The target is a winged helix-turn-helix domain-containing protein from Pseudomonadota: MGNSKQSKCYNISLTAQRSRILSWLSEGKTLTTFQARNKLEIMHPSGRVLELRQRGWNIKTDWTTELSPEGVAHRVAKYFLAGGRNDA

The starting design is a 93-residue minibinder: MDVLNITKEEFIKYYLIGYLYDVGEALFNMRDYFEKKGPSKKKLVKKFDEFIKILSKALKIQENLAPKEILIEVGEKTYEEFVKLVEEIKKNQ

Predicted starting complex, target first:
């Protein structure tokens, strides 16, 4: 694992992103695009979520409004696991 | 991503790989920008809202894991509506 192969590093990075999303959602929390970028270092969470859905995870997506740290309202995607939580 | 210059092939690719949410977020920002310009842009804002509704339906179809053949058809139809919105945006610049 000491070798830094470009394609392997890229694949591990995407796998790590999917794992971080699953860990967040499995705690019963929702995840917004803003949180994914700022807290999980994931630039394009929607692509990772699609990959997770294709792997059998029942993740739902809605539009929502979230304030940036500067207080500016943004319309972003909100992701959540369905099946264990029906109040989202 | 240059939202106003997305080709049909790129749009369908973005749809299939889950990146159209990024396009949707960009369109919401543009919509809000024009809405703040005042009532002279009200017709354009309505066009944004109509398209975002169409886009949201396409994203729901993908969320439900429709077969790829269906997603390609939905993506093509959604792109036709997207082009109409882009033309309206360009008329207002």
């Amino acid at each position: 694992m000491g070798n830094s192969k470009q394609s392997k590093c890229y694949n591990i990075s995407l796998t790590a992103q999917r794992s971080r999303i699953l860990s967040w959602l499995s705690e019963g929390k929702t995840l917004t695009t803003f949180q994914a970028r700022n807290k999980l270092e994931i630039m394009h969470p929607s692509g990772r979520v699609l990959e997770l859905r294709q792997r059998g995870w029942n993740i739902k997506t809605d539009w929502t409004t979230e304030l940036s740290p500067e207080g500016v309202a943004h319309r972003v995607a909100k992701y959540f696991l369905a099946g264990g939580r029906n109040d989202a | 991503m240059d939202v106003l210059n997305i080709t049909k092939e790129e749009f369908i690719k973005y749809y299939l790989i889950g990146y159209l949410y990024d396009v949707g977020e960009a369109l919401f920002n543009m919509r809000d920008y024009f809405e703040k310009k005042g009532p002279s842009k009200k017709k354009l804002v309505k066009k944004f809202d109509e398209f975002i509704k169409i886009l949201s339906k396409a994203l729901k179809i993908q969320e439900n894991l429709a077969p790829k053949e269906i997603l390609i058809e939905v993506g093509e139809k959604t792109y036709e509506e997207f082009v109409k919105l882009v033309e309206e945006i360009k008329k207002n610049q």

The binder's second and third helices meet a site built from helices, strands and a loop. The target's strands offer Thr61, Trp63, Arg75, Val76 and Ala77, its helices offer Thr33, Ser46, Gly47, Leu50 and Arg53, and the loop supplies His44. Every structure and every effect on binding here is computed, not measured. Mutations are always in the binder, and each mutant is made from the best design so far.

Is a mutant with isoleucine in place of Leu16, phenylalanine in place of Tyr21 and arginine in place of Leu65 better, worse or equivalent? Leu16 grazes the target's Leu50, Tyr21 lies against its Ser46, Thr61, Trp63 and Ala77, and Leu65 rests on its Arg53. The prediction is a worse binder, with no reliable placement on the target. Putting one arginine beside another may cause repulsion, but three changes share the blame.

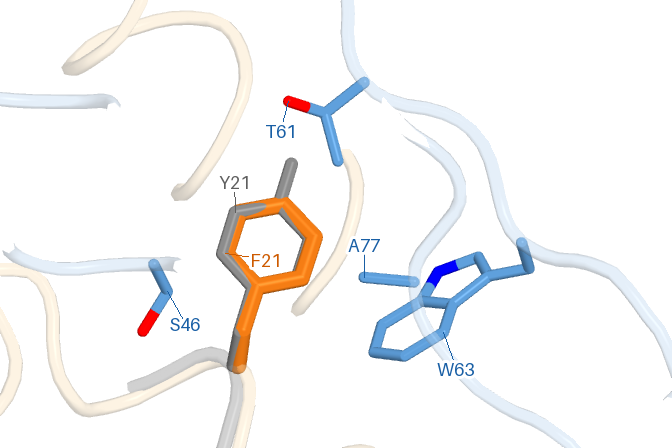
Phenylalanine in place of Tyr21 near the target's Ser46, Thr61, Trp63 and Ala77, with the old side chain gray, the new one orange and target residues blue. In every panel, a dashed line is a polar contact in that particular model; the discussion ignores those that don't recur across predictions.

Does tyrosine in place of Leu59, which just brushes the target's Trp63, improve binding? No, predicted binding is far worse, and the complex becomes uncertain. There may be too little room here for an aromatic ring.

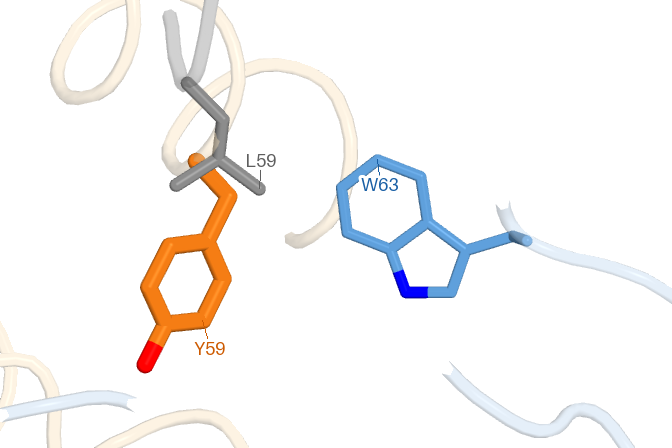
Tyrosine in place of Leu59, beside the target's Trp63.

What do valine in place of Leu16 and phenylalanine in place of Tyr21 do to affinity? The leucine skims the target's Leu50, and the tyrosine sits among its Ser46, Thr61, Trp63 and Ala77. Predicted affinity drops. Both new residues keep the same neighbors, so the contacts don't explain it. The missing hydroxyl or valine's poorer fit to a helix could be responsible.

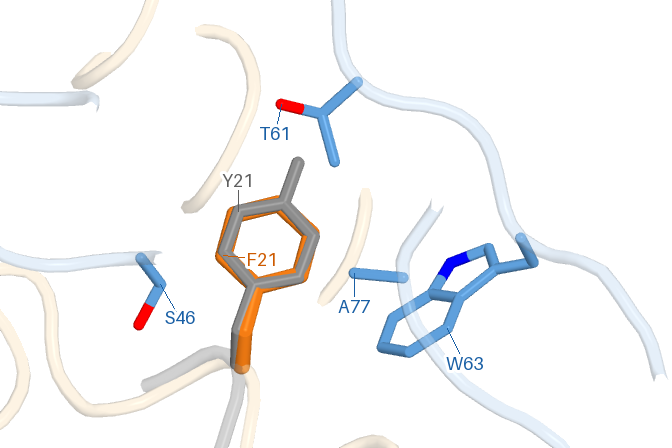
Phenylalanine in place of Tyr21, with the target's Ser46, Thr61, Trp63 and Ala77.

With aspartate in place of Gly18 and glutamate in place of Asp22, does the mutant match, exceed or fall short of the starting design? Gly18's backbone hydrogen-bonds to the target's Ser46, and Asp22 bonds to its His44. The mutant is predicted to fall short, and its position is unclear. A side chain at 18 may crowd a close backbone approach, or the longer acid may overshoot the histidine.

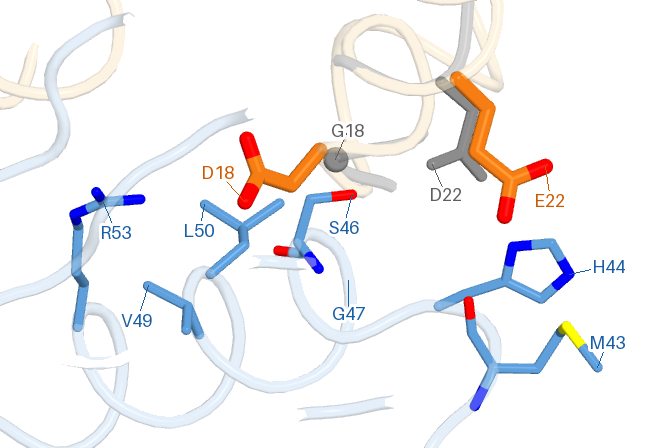
Aspartate in place of Gly18 and glutamate in place of Asp22, overlaid on the earlier pose near the target's His44, Ser46, Gly47 and Leu50.

How should we rate asparagine in place of Asp22 together with glycine in place of Leu65? The original residues hydrogen-bond to the target's His44 and lean on its Arg53, respectively. This is a far worse binder in the prediction, with no dependable arrangement. Losing the charge at 22 or the whole side chain at 65 could each loosen the interface.

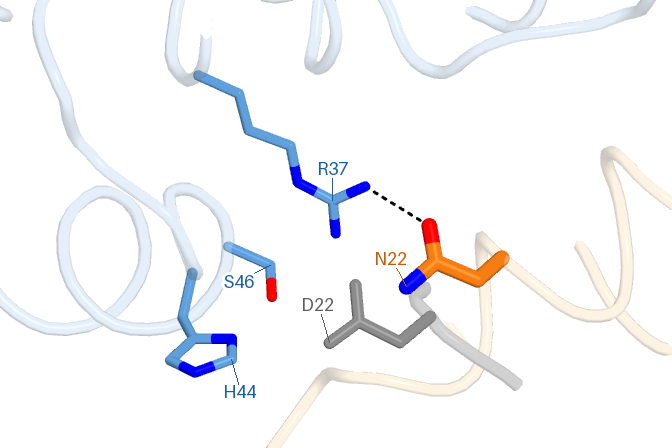
Asparagine in place of Asp22, near the target's Arg37, His44 and Ser46.

Does binding go up with leucine in place of Ser56 and proline in place of Glu63? Ser56 hydrogen-bonds to the target's Trp63, while Glu63 lies along its Arg53 and Lys60. No, computed binding falls sharply and the docking is doubtful. Leucine's side chain cannot hydrogen-bond, and proline tends to disrupt helices, so either is a plausible cause.

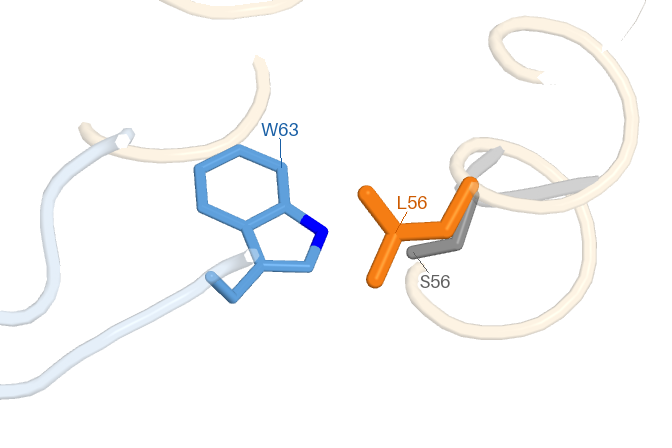
Leucine in place of Ser56, overlaid on the earlier pose beside the target's Trp63.

What happens to affinity with isoleucine in place of Leu65, the loop residue against the target's Arg53? It is predicted to fall. Isoleucine still meets Arg53, but the binder's Glu25 no longer nestles against the target's Thr33. Branching nearer the backbone may shift how the binder sits, though that link is a guess.

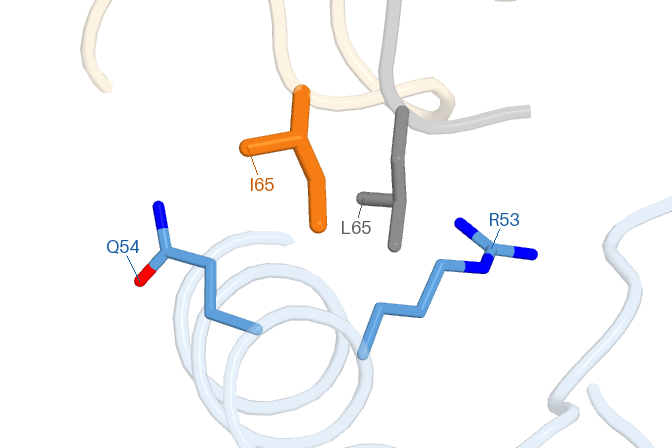
Isoleucine in place of Leu65, with the target's Arg53 and Gln54.

Where does a mutant stand with arginine in place of Tyr19, glutamate in place of Ala26 and aspartate in place of Glu63? Tyr19 covers the target's His44 and Gly47, Ala26 has no lasting contact, and Glu63 touches the target's Arg53 and Lys60. It exceeds the starting design in predicted binding, and all three mutations carry forward.

Arg19 lies against His44 and hydrogen-bonds to it, Asp63 forms a salt bridge with Arg53, and Glu26 makes no consistent contact. The new polar pairings are the likely gain, although none is tested alone.

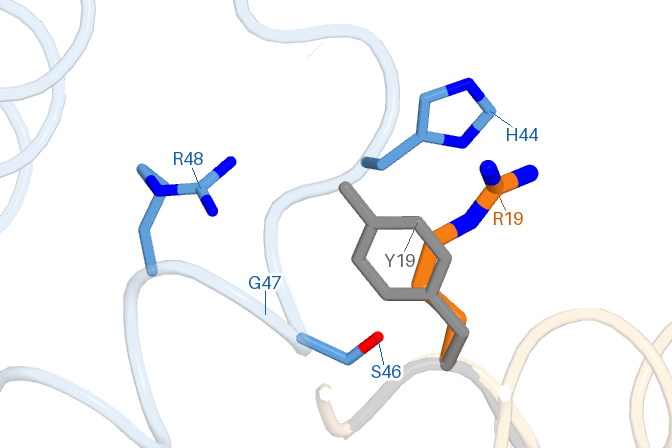
Arginine in place of Tyr19, with the target's His44, Ser46, Gly47 and Arg48.

Better, worse or the same: phenylalanine in place of Leu16, lysine in place of Glu25 and glutamine in place of Asp32? Leu16 is at the fringe of the target's Leu50, and Asp32 forms a salt bridge with its Arg75. Glu25 hydrogen-bonds to the target's Thr33 and Ala77 backbone while pressing against Thr33, Trp63 and Val76. The prediction is far worse, with no settled complex. Lysine cannot accept hydrogen bonds as glutamate does, making it a strong suspect, but the acid that paired with Arg75 is gone too.

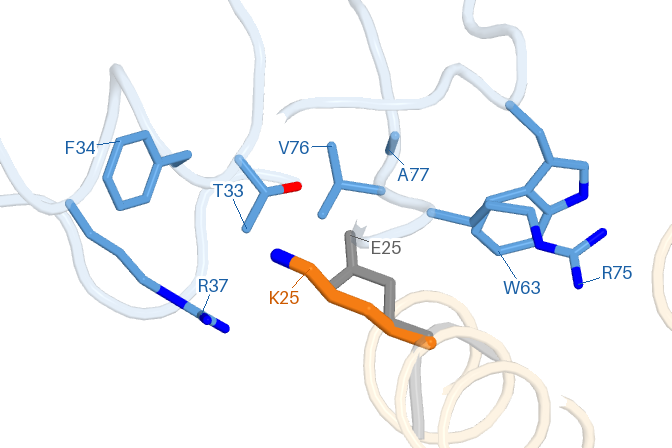
Lysine in place of Glu25, overlaid on the earlier pose near the target's Thr33, Trp63, Val76 and Ala77.

Do tryptophan in place of Tyr21, leucine in place of Gly24 and tyrosine in place of Phe28 strengthen binding? All three originals border the target's Trp63, the glycine only faintly. Tyr21 also meets the target's Ser46, Thr61 and Ala77, and Phe28 its Arg75. No, modelled binding is much weaker.

Leu24 now presses on Trp63, Tyr28 keeps both neighbors, and the binder's Asn29 reaches the target's His74. However, Trp21 loses Ala77, and the binder's Ser56 loses its hydrogen bond to Trp63. The combined bulk probably disturbs the fit around that ring.

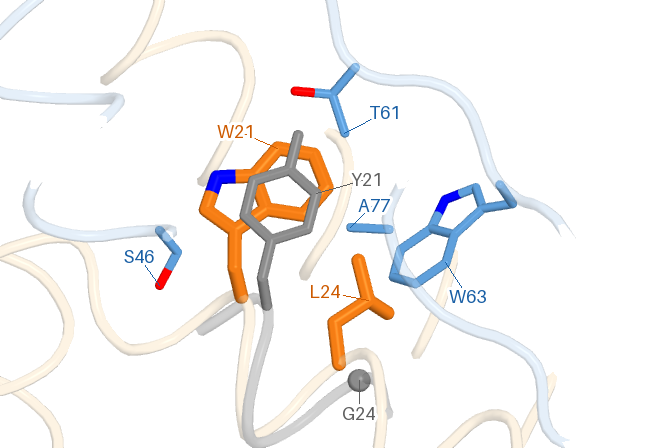
Tryptophan in place of Tyr21 and leucine in place of Gly24, with the target's Ser46, Thr61, Trp63 and Ala77.

What does phenylalanine in place of Leu59, in light contact with the target's Trp63, do to affinity? It greatly reduces predicted affinity. Phe59 does sit against Trp63, and the binder's Gly18 gains a backbone bond to the target's Gly47, but the hydrogen bond from the binder's Ser56 to Trp63 disappears. Together with the tyrosine result, this suggests that a ring at 59 crowds the tryptophan.

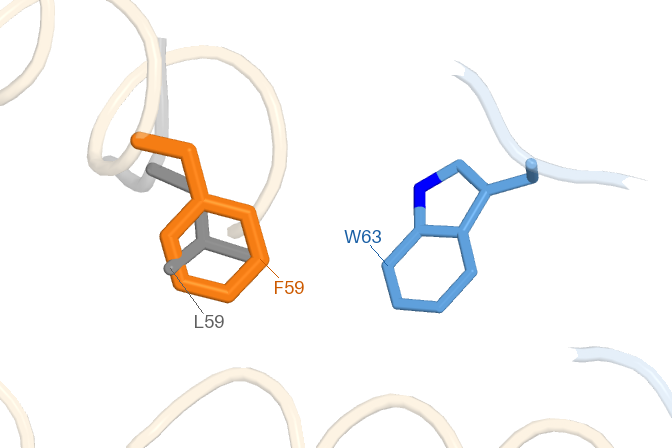
Phenylalanine in place of Leu59, beside the target's Trp63.

How does the best design so far compare with one carrying glutamine in place of Glu25, leucine in place of Arg31 and alanine in place of Asp63? Glu25 bonds to the target's Thr33 and Ala77, Arg31 is near its like-charged Arg75, and Asp63 pairs with its Arg53. The mutant falls far short in predicted binding and cannot be placed with confidence. Any relief from repulsion at 31 seems outweighed by the other changes, which remove two interface acids.

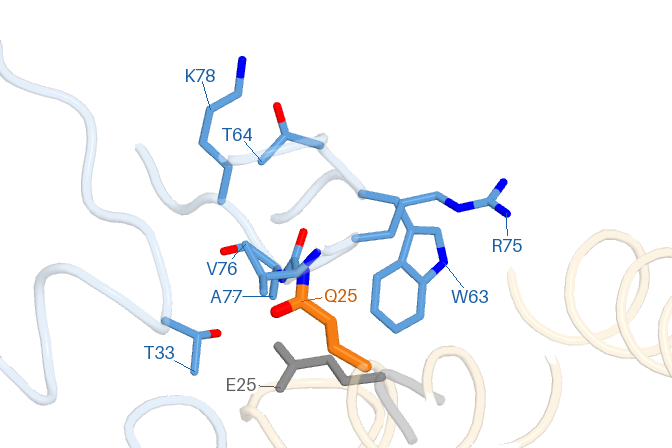
Glutamine in place of Glu25, overlaid on the earlier pose near the target's Thr33, Trp63, Val76 and Ala77.

What is the verdict on valine in place of Ile17 with lysine in place of Phe28? Ile17 skirts the target's Gly47 and Leu50, and Phe28 rests on its Trp63 and Arg75. The computed result is a far worse binder with an unresolved position. Lysine gives up a flat packing surface and brings positive charge toward Arg75, so it looks the likelier cause.

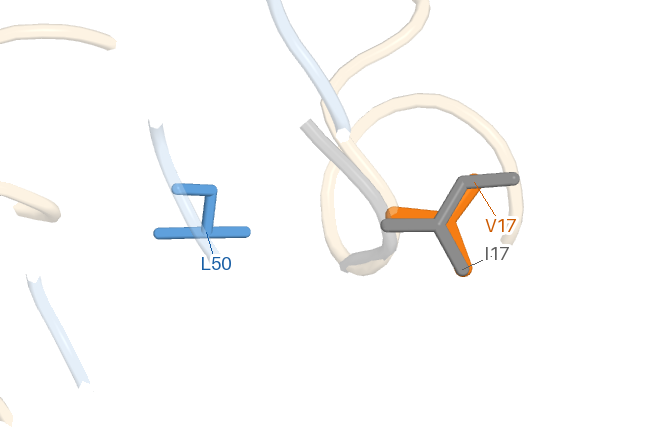
Valine in place of Ile17, overlaid on the earlier pose near the target's Leu50.

Is binding tighter with leucine in place of Phe28, glutamate in place of Asn29 and lysine in place of Gln62? Phe28 spans the target's Trp63 and Arg75, Asn29 grazes its His74, and Gln62 lies on its Leu50. No, it is expected to be far weaker, and no convincing complex emerges. Losing the ring at 28 may again matter, as may adding a positive charge near the target's Arg53.

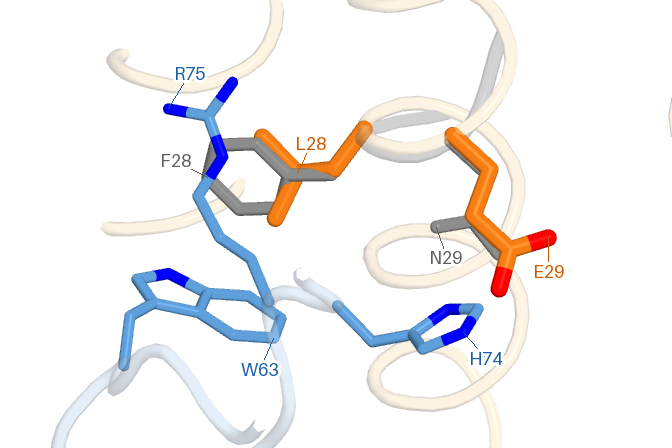
Leucine in place of Phe28 and glutamate in place of Asn29, overlaid on the earlier pose near the target's Trp63, His74 and Arg75.

How does affinity respond to proline in place of Gly18, histidine in place of Arg19 and alanine in place of Tyr21? Gly18 bonds to the target's Ser46, Arg19 bonds to its His44, and Tyr21 fills the space by its Thr61, Trp63 and Ala77. Predicted affinity drops steeply.

Pro18 keeps the backbone bond and adds contact with the target's Leu50, but His19 and Ala21 make only glancing contacts. The binder's Asp22 switches from the target's His44 to Ser46, and its Asp63 shifts from Arg53 toward Lys60. With the large ring gone and His44 released, the binder appears to slip.

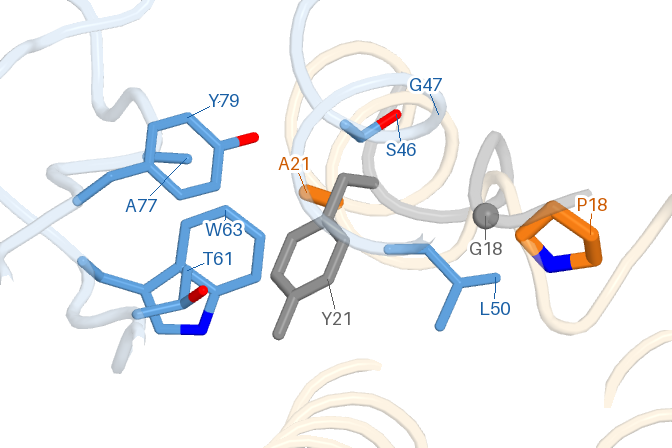
Alanine in place of Tyr21 and proline in place of Gly18, with the target's Ser46, Leu50, Thr61, Trp63 and Ala77.

Do tyrosine in place of Phe28 and asparagine in place of Ser56 match, beat or trail the best design so far? Phe28 lies on the target's Trp63 and Arg75, and Ser56 hydrogen-bonds to that tryptophan. The pair beats it in predicted binding, and both mutations are kept.

The new residues preserve those contacts, and the binder's Asn29 gains a hydrogen bond to the backbone of the target's Arg75. Either mutation could be responsible. Tyr28 also appeared in the bulky triple mutant, which suggests that the trouble there came from its companions.

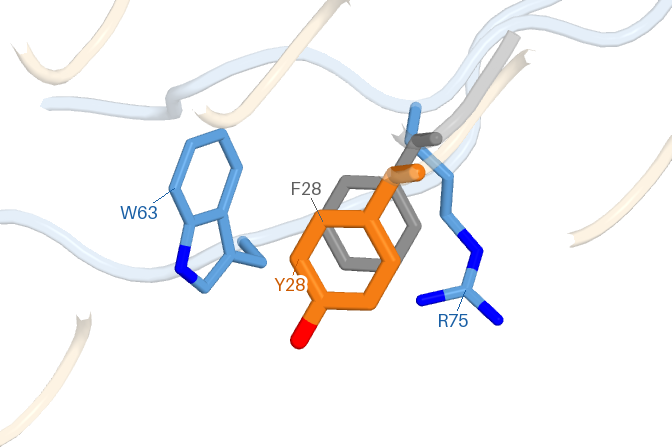
Tyrosine in place of Phe28, with the target's Trp63 and Arg75.

Is the binder better, worse or unchanged with leucine in place of Arg19 and serine in place of Leu59? Arg19 lies against the target's His44, and Leu59 lightly touches its Trp63. It is predicted to be far worse, with no trustworthy docking. Leucine offers His44 no polar partner, and serine may leave a gap beside Trp63 or between the binder's helices.

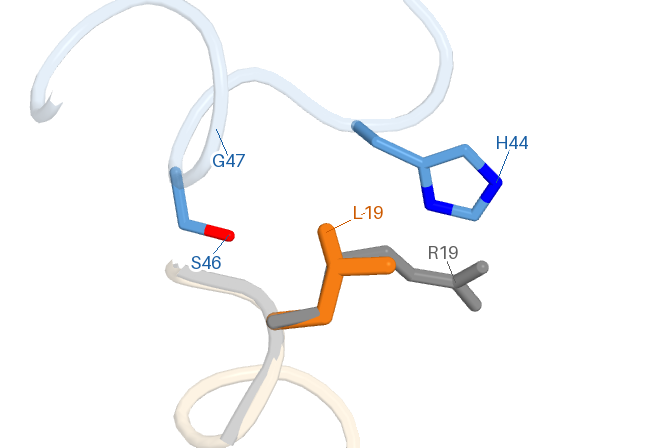
Leucine in place of Arg19, near the target's His44, Ser46 and Gly47.

Does aspartate in place of Asn29, which hydrogen-bonds to the backbone of the target's Arg75, help binding? Yes, predicted binding goes up, and the mutation carries forward. Asp29 bonds to the target's His74 instead. This single change earns the credit, probably because a carboxylate is a good acceptor for histidine and suits the positive charge of nearby Arg75.

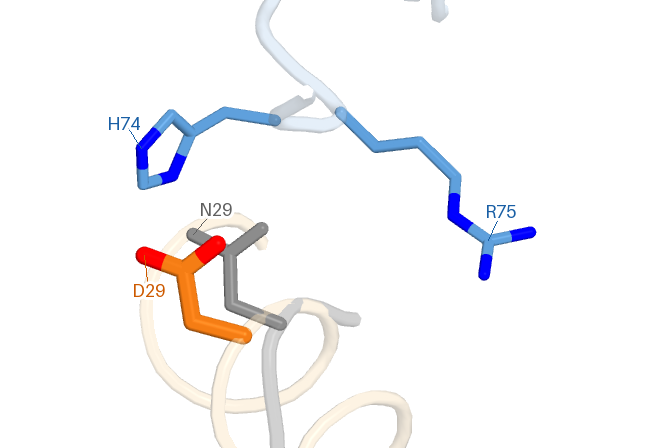
Aspartate in place of Asn29, with the target's His74 and Arg75.

What is the effect on affinity of tryptophan in place of Leu16, glutamine in place of Ile17 and glutamate in place of Asp32? Leu16 and Ile17 brush the target's Leu50, Ile17 also skims its Gly47, and Asp32 by now has no regular partner. Computed affinity is lower. The new residues stay just as peripheral, but the binder's Arg19 loses its hydrogen bond to the target's His44. Changes in the first helix may have nudged it out of position.

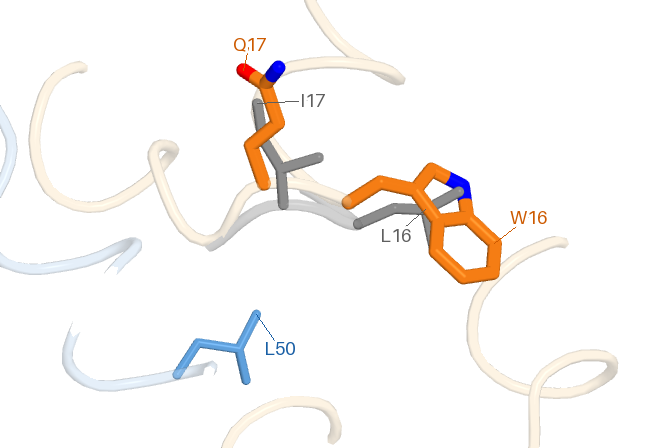
Glutamine in place of Ile17 and tryptophan in place of Leu16, near the target's Leu50.

The best design overall carries Arg19, Glu26, Tyr28, Asp29, Asn56 and Asp63. It is predicted to bind far better than the starting design, and its interface is modelled with confidence.

Its sequence is: MDVLNITKEEFIKYYLIGRLYDVGEELYDMRDYFEKKGPSKKKLVKKFDEFIKILNKALKIQDNLAPKEILIEVGEKTYEEFVKLVEEIKKNQ

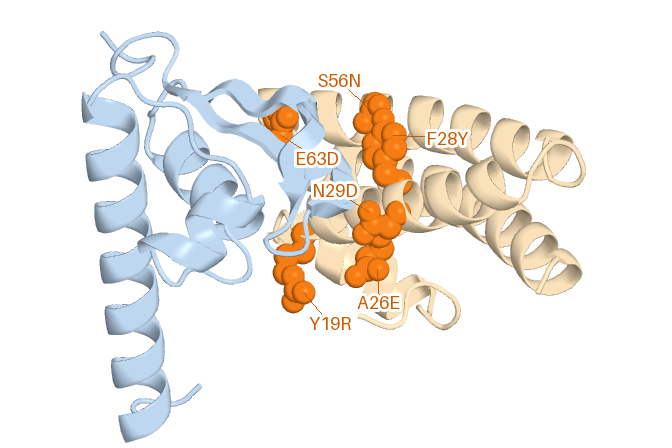
The final complex, with the target pale blue, the binder pale orange and the side chains that differ from the start as orange spheres.

So what does this target want? The predictions favor a close fit around its Trp63, with tyrosines at binder positions 21 and 28, a small polar residue at 56 to hydrogen-bond to the ring, and leucine at 59. Beside that patch, the binder's Glu25 bonds to the target's Thr33 and Ala77 backbone.

Around this center, they favor polar partners: Arg19 and Asp22 for the target's His44, Asp29 for its His74, and Asp63 for its Arg53. The binder's Gly18 brings its backbone up to the target's Ser46, while Gln62 and Leu65 cover the helix bearing Leu50 and Arg53. Many of these preferences come from combined mutations, so they are less certain than those at 29, 59 and 65.

The predictions argue against aromatic rings at 59, isoleucine at 65, and added bulk at 21 and 24 together. More tentatively, they argue against removing the rings at 21 or 28, giving up the interface acids, or putting new positive charge near the target's Arg53 and Arg75. More contact with Trp63 is not enough, since both mutants that visibly add packing there lose the hydrogen bond from position 56 and are predicted to bind far worse.